# Side chains at the interface between a minibinder and an ArnR1-like winged helix protein

The target was an ArnR1-like winged helix-turn-helix domain-containing protein from Methanobrevibacter, and the binder was an 82-residue minibinder.

Target sequence: MDKETIDAISYVQMSKYRMKVLIDLKEGLKIPSIIAESTGIRINHVSRTLKELKEKQLIIVLNPEKTQGRLYQITDLGKEVLKYIK

Starting binder: QSAEEEMENNPEALKLFDNEEVITELRGYISMLKDAEGESKEFIKSMIKLIIKDLEIEMKEKGYSKTIEEAIKEAKEALKEN

In silico complex, binder last:
Amino acid sequence: MDKETIDAISYVQMSKYRMKVLIDLKEGLKIPSIIAESTGIRINHVSRTLKELKEKQLIIVLNPEKTQGRLYQITDLGKEVLKYIK
Amino acid sequence: QSAEEEMENNPEALKLFDNEEVITELRGYISMLKDAEGESKEFIKSMIKLIIKDLEIEMKEKGYSKTIEEAIKEAKEALKEN
Repeated sequence: MDKETIDAISYVQMSKYRMKVLIDLKEGLKIPSIIAESTGIRINHVSRTLKELKEKQLIIVLNPEKTQGRLYQITDLGKEVLKYIK
Repeated sequence: QSAEEEMENNPEALKLFDNEEVITELRGYISMLKDAEGESKEFIKSMIKLIIKDLEIEMKEKGYSKTIEEAIKEAKEALKEN
């Protein structure tokens, strides 16, 4: 297991919000308001958590043009990290 | 996507940037509400109410924002009209 993956596991495990949001995105593509509804996390915390996960390449934005909200998707790295997290 | 179009080092600009995506989603729901019917209309209303609540809490915790206040006012008017 490479250093990037080890660091990402720790990064996610250090935050309940990072864990919950990353797990929620395993279910499929979502916009922030739907993630907030599904996780019970306030939408502003969801938005900040998504930025953190994106900076670590654990998720991506499929439609970077704004308008109706951005669709977030878990990456292969994000799926790998989830194998080590409950 | 203008290259390097960064908000200046202005605290109010940073607050707006943090909430831009949330406000965009709220306004999207407001737009959809005008043509919504049945269960879709009730779902859209519930999402608008969820976002209003979270934005009100954000202003209470992080301070007043005119941009957030205006978005909430717009959303509440849409709920009254529909």

Helices 2 and 3 of the binder lay against a site that included the target's helical residues Pro32, Ser33, Ile34, Glu37, Ile43, Asn44 and Arg48, its loop residues Ile31, Arg42 and Thr67, and Tyr72 on a strand. Each variant was compared with its parent, the best design at that point. All structures and binding effects were computed, and only experiments could confirm them.

## Helix 3 and the target's Arg42 to Arg48 segment

The binder's Asp54 lay against target Arg42 and Ile43 and hydrogen-bonded to the Ile43 backbone. Carrying Asp54Ile, the binder was predicted to attach far less firmly. No reliable bound structure emerged, perhaps because a hydrocarbon side chain cannot satisfy a polar backbone group.

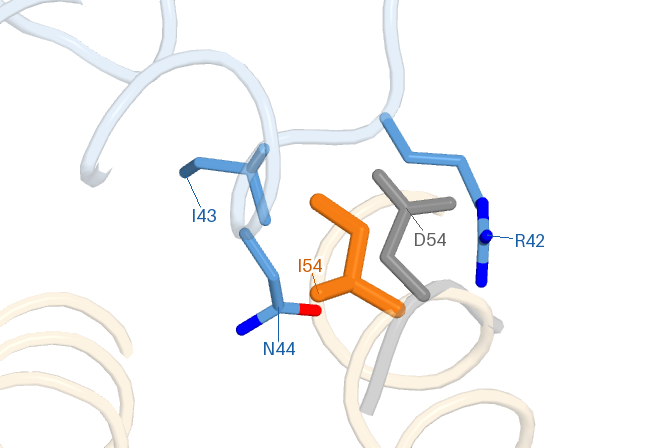
Asp54Ile overlaid on the parent's pose, with the old side chain gray, the new one orange, and target Arg42, Ile43 and Asn44 blue. These views use one predicted model apiece and draw its polar contacts as dashes; the discussion ignores those that don't recur across predictions.

Ile57Lys replaced a binder side chain that rested on target Arg42. This variant was expected to be much less able to bind, and its position on the target was uncertain. Lysine probably brought charge repulsion where isoleucine had offered the arginine a neutral surface.

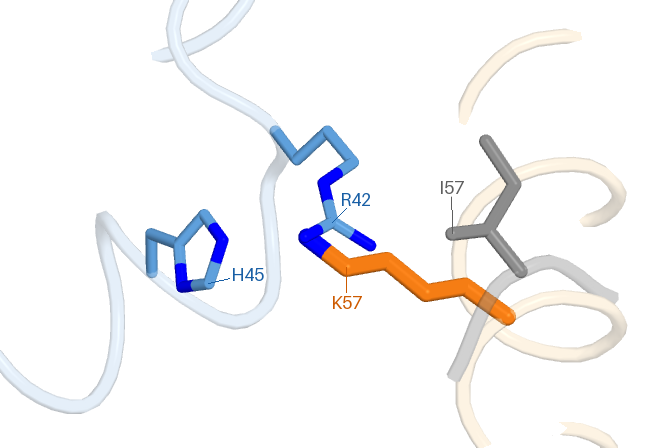
Ile57Lys overlaid on the parent's pose, with target Arg42 and His45.

Glu58Met changed a binder residue that touched target Asn44 and formed a salt bridge with target Arg48. It made predicted binding far weaker, leaving no well-defined complex. Methionine has similar reach but no carboxylate, which this polar, positively charged patch appeared to favor.

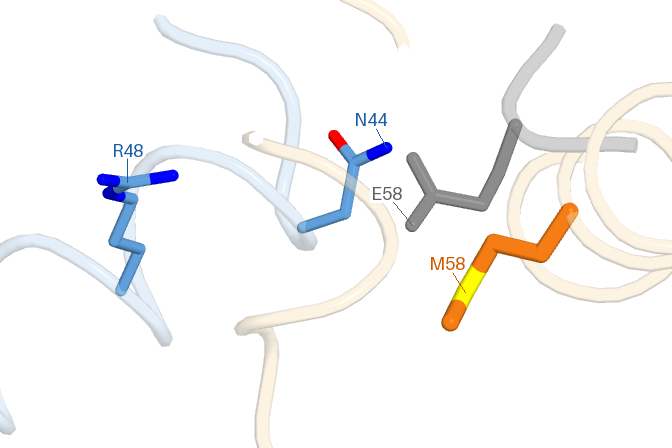
Glu58Met beside target Asn44 and Arg48.

Leu50Phe, at a binder position touching target Glu37, was combined with Glu58Ile, opposite target Asn44 and Arg48. The computed verdict was that the pair strongly destabilized binding, and the binder could not be placed reliably. The bulky ring, the lost acid or both could have been responsible.

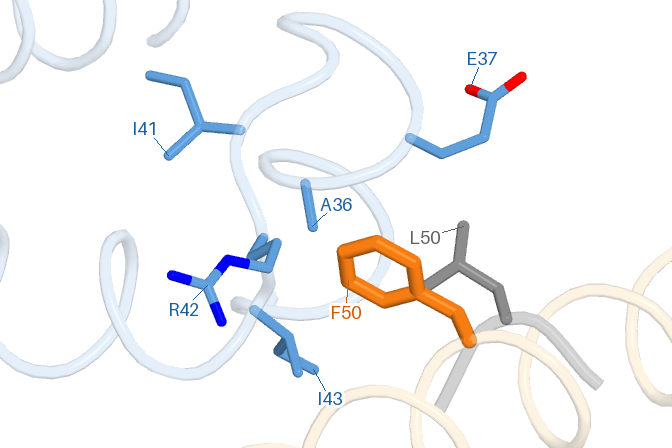
Leu50Phe overlaid on the parent's pose, with target Ala36, Glu37, Arg42 and Ile43.

Leu55Ile altered a binder residue that only grazed target Asn44. The binder was predicted to bind far worse, with no settled arrangement on the target. So marginal a contact did not explain the loss, although branching nearer the backbone may have disturbed the binder's own helix packing.

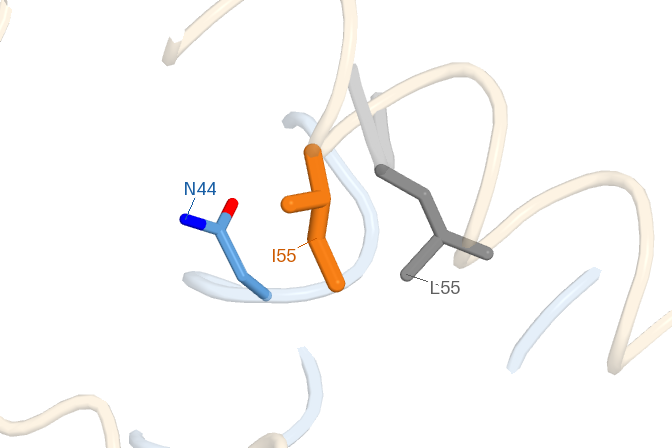
Leu55Ile beside target Asn44.

## Helix 2 and the target's Ser33

The binder's Tyr29 both leaned on target Ser33 and hydrogen-bonded to it. Carrying Tyr29Gln, the design was modelled as a much weaker binder than the parent. Its contacts could not be assigned with confidence. Glutamine can also form hydrogen bonds, so tyrosine's shape or reach probably mattered.

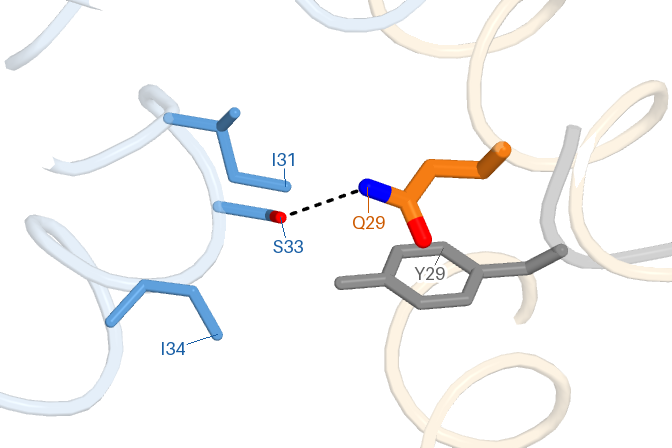
Tyr29Gln beside target Ile31, Ser33 and Ile34.

Tyr29His placed a different aromatic ring opposite target Ser33. With it, the binder was expected to attach far less firmly, and again no dependable complex resulted. The smaller ring presumably could not reproduce tyrosine's packing together with its distant hydroxyl.

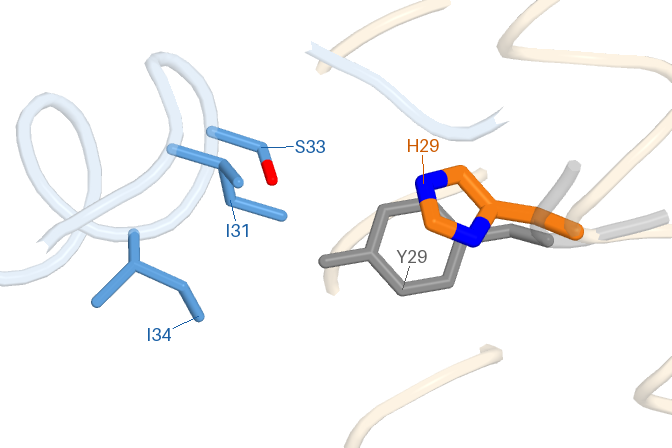
Tyr29His overlaid on the parent's pose, with target Ile31, Ser33 and Ile34.

## The binder's charged positions

Asp54Tyr replaced the binder's aspartate beside target Arg42 and the Ile43 backbone. The variant was predicted to be much less able to bind and had no convincing bound structure. Together with the isoleucine result, this suggested a need for a compact hydrogen-bond acceptor close to the target's main chain.

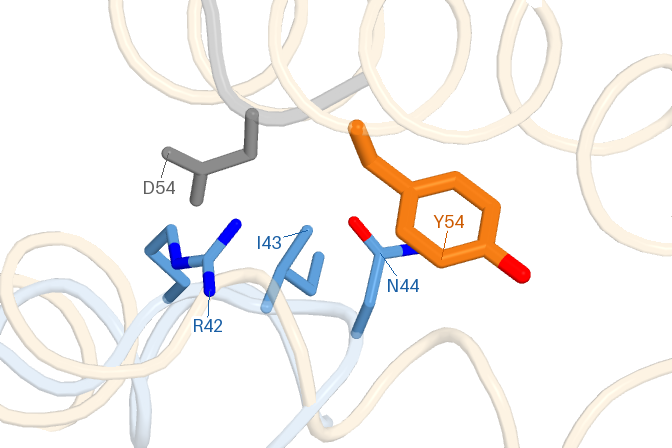
Asp54Tyr overlaid on the parent's pose, with target Arg42, Ile43 and Asn44.

Glu58Asp shortened the binder's acid facing target Asn44 and Arg48. It made computed binding essentially no different and was not kept. Asp58 lost the salt bridge but hydrogen-bonded to target Asn44, while the binder's Ala3 and Phe17 came against target Arg48. These gains may have offset the loss.

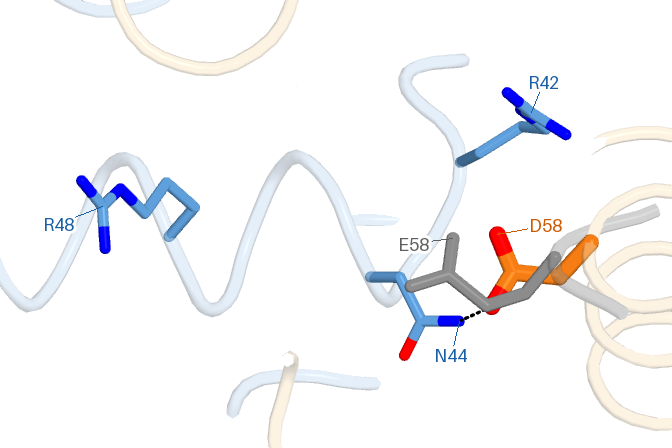
Glu58Asp beside target Arg42, Asn44 and Arg48.

Glu58Arg reversed the binder's charge at the same contact with target Asn44 and Arg48. The predicted effect on binding was severely destabilizing. No trustworthy complex was obtained, but repulsion from the target's arginines was a likely cause.

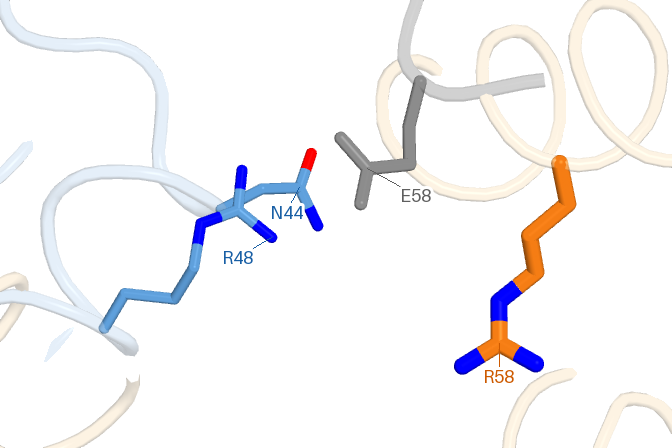
Glu58Arg overlaid on the parent's pose, with target Asn44 and Arg48.

Glu25His was paired with Glu58Pro. The binder's Glu25 lay across target Ile31, Pro32 and Ser33, hydrogen-bonding to the serine's backbone and side chain, while Glu58 met target Asn44 and Arg48. The double variant was modelled as binding far worse, with no clear placement. Histidine may have broken the paired hydrogen bonds, and proline both removes an acid and tends to distort helices, but the effects could not be separated.

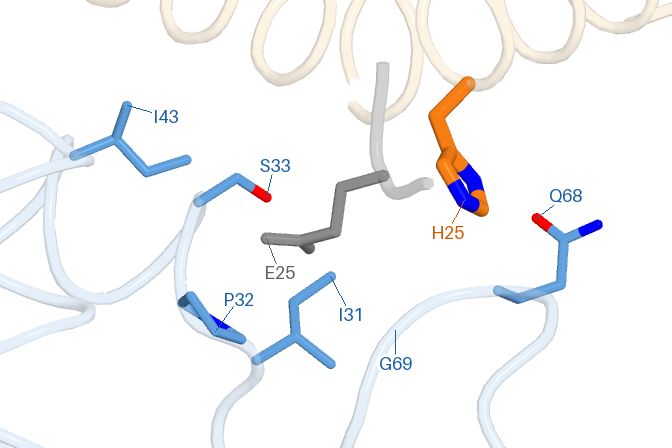
Glu25His overlaid on the parent's pose, with target Ile31, Pro32 and Ser33.

The binder's Lys62 held a positive charge close to target Arg48. Carrying Lys62Tyr, the design was predicted to be a stronger binder than the parent, still the starting sequence, and so replaced it. Tyr62 made no lasting target contact, but binder Glu58 gained a salt bridge to target Arg42, and binder Thr24 reached target Gln68. The benefit probably came from relieving repulsion, which requires no new contact from the changed residue.

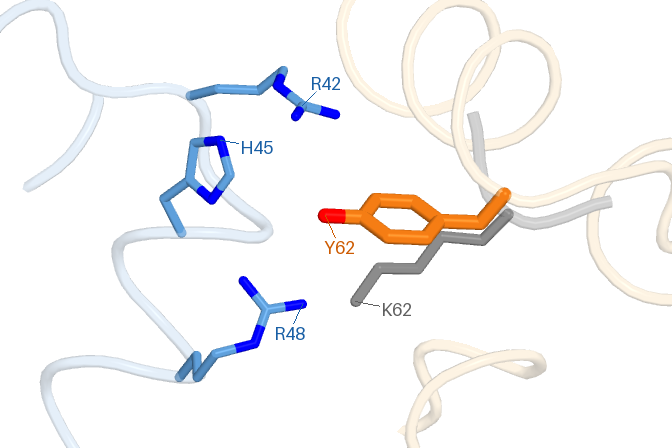
Lys62Tyr with target Arg42, His45 and Arg48.

## Packing along helices 2 and 3

Leu50Met, made in the Lys62Tyr parent, changed a binder residue resting on target Glu37. The binder was expected to attach more firmly, and the change was carried forward. Met50 kept that contact and added target Ala36, suggesting that a flexible, unbranched chain followed the helix surface better.

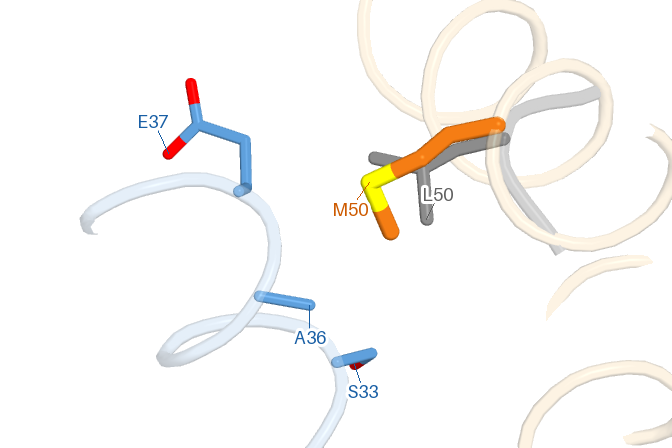
Leu50Met beside target Ser33, Ala36 and Glu37.

Met7Ala and Thr24Gly were then introduced together. The binder's Met7, in helix 1, had no persistent target contact, whereas its Thr24 pressed against target loop residues Thr67 and Gln68. The variant was predicted to be far better able to bind and became the parent. Ala7 likewise made no steady contact and Gly24 only brushed the loop, but binder Glu21 gained a salt bridge to target Arg70 and packing against target Tyr72. Removing the threonine may have let helix 2 settle more favorably, although neither change was tested alone.

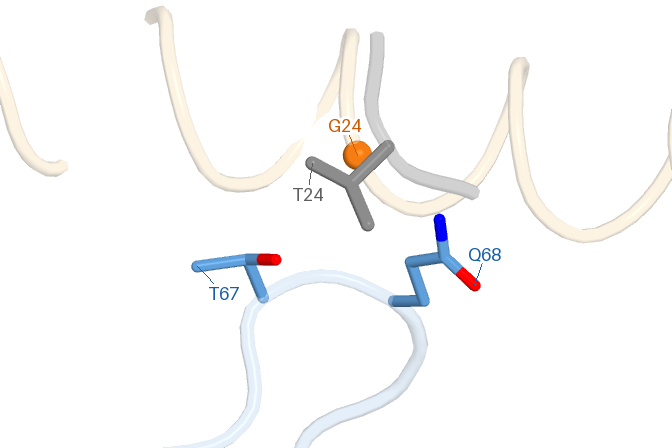
Thr24Gly beside target Thr67 and Gln68.

Ile51Val trimmed a binder side chain that sat against target Ile43. It made modelled binding weaker, so isoleucine was retained. Valine scarcely reached Ile43, and the missing carbon probably loosened this hydrophobic contact.

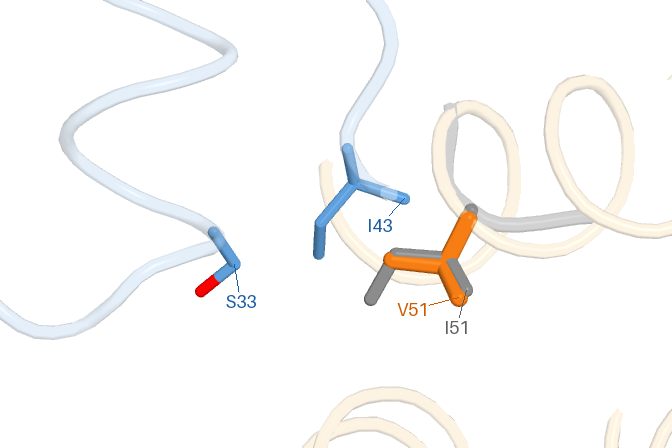
Ile51Val beside target Ser33 and Ile43.

Val22Ser changed a binder residue nestled against target Ile43 and Asn44. The computed verdict was a large destabilization of binding, with no reliable complex, and the parent stood. A small polar side chain presumably could not cover the target's isoleucine as valine had.

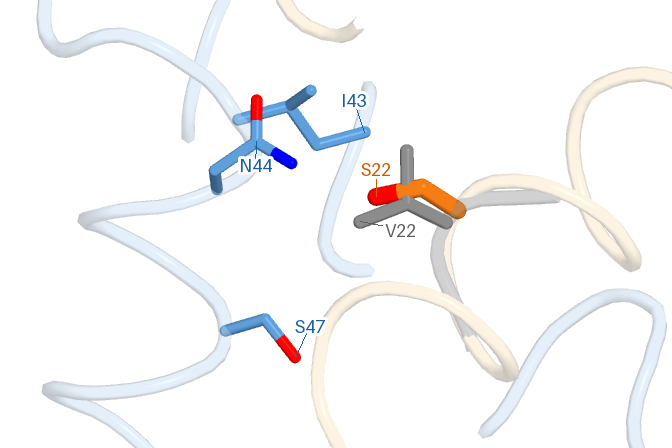
Val22Ser overlaid on the parent's pose, with target Ile43, Asn44 and Ser47.

## The whole interface

The best design carried Met7Ala, Thr24Gly, Leu50Met and Lys62Tyr. It was predicted to bind far better than the starting binder, through a confidently modelled interface.

Final binder: QSAEEEAENNPEALKLFDNEEVIGELRGYISMLKDAEGESKEFIKSMIKMIIKDLEIEMKEYGYSKTIEEAIKEAKEALKEN

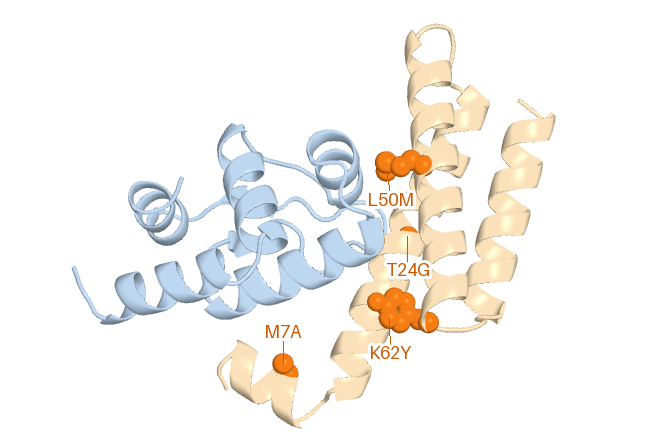
The final complex, with the target pale blue, the binder pale orange and the side chains that differ from the start as orange spheres.

The predictions favored a binder that covered target Ile43 with the aliphatic Val22 and Ile51 and laid a flexible Met50 across target Ala36 and Glu37. Around this packing they favored precisely placed polar groups: Glu25 and Tyr29 at target Ser33, a compact Asp54 at the target's Ile43 backbone, and Glu21 at target Ser47, Arg70 and Tyr72. The target's Arg42 and Arg48 were best met by acidic or neutral binder residues, namely Ile57, an acid at 58, Glu61 and an uncharged residue at 62. Glycine at binder position 24, facing the target loop, was favored in company with alanine at 7.

The predictions argued against positive charge at binder positions 57, 58 and 62, bulky replacements for Asp54, shorter side chains at 29 and 51, a small polar residue at 22, and isoleucine in place of Leu55.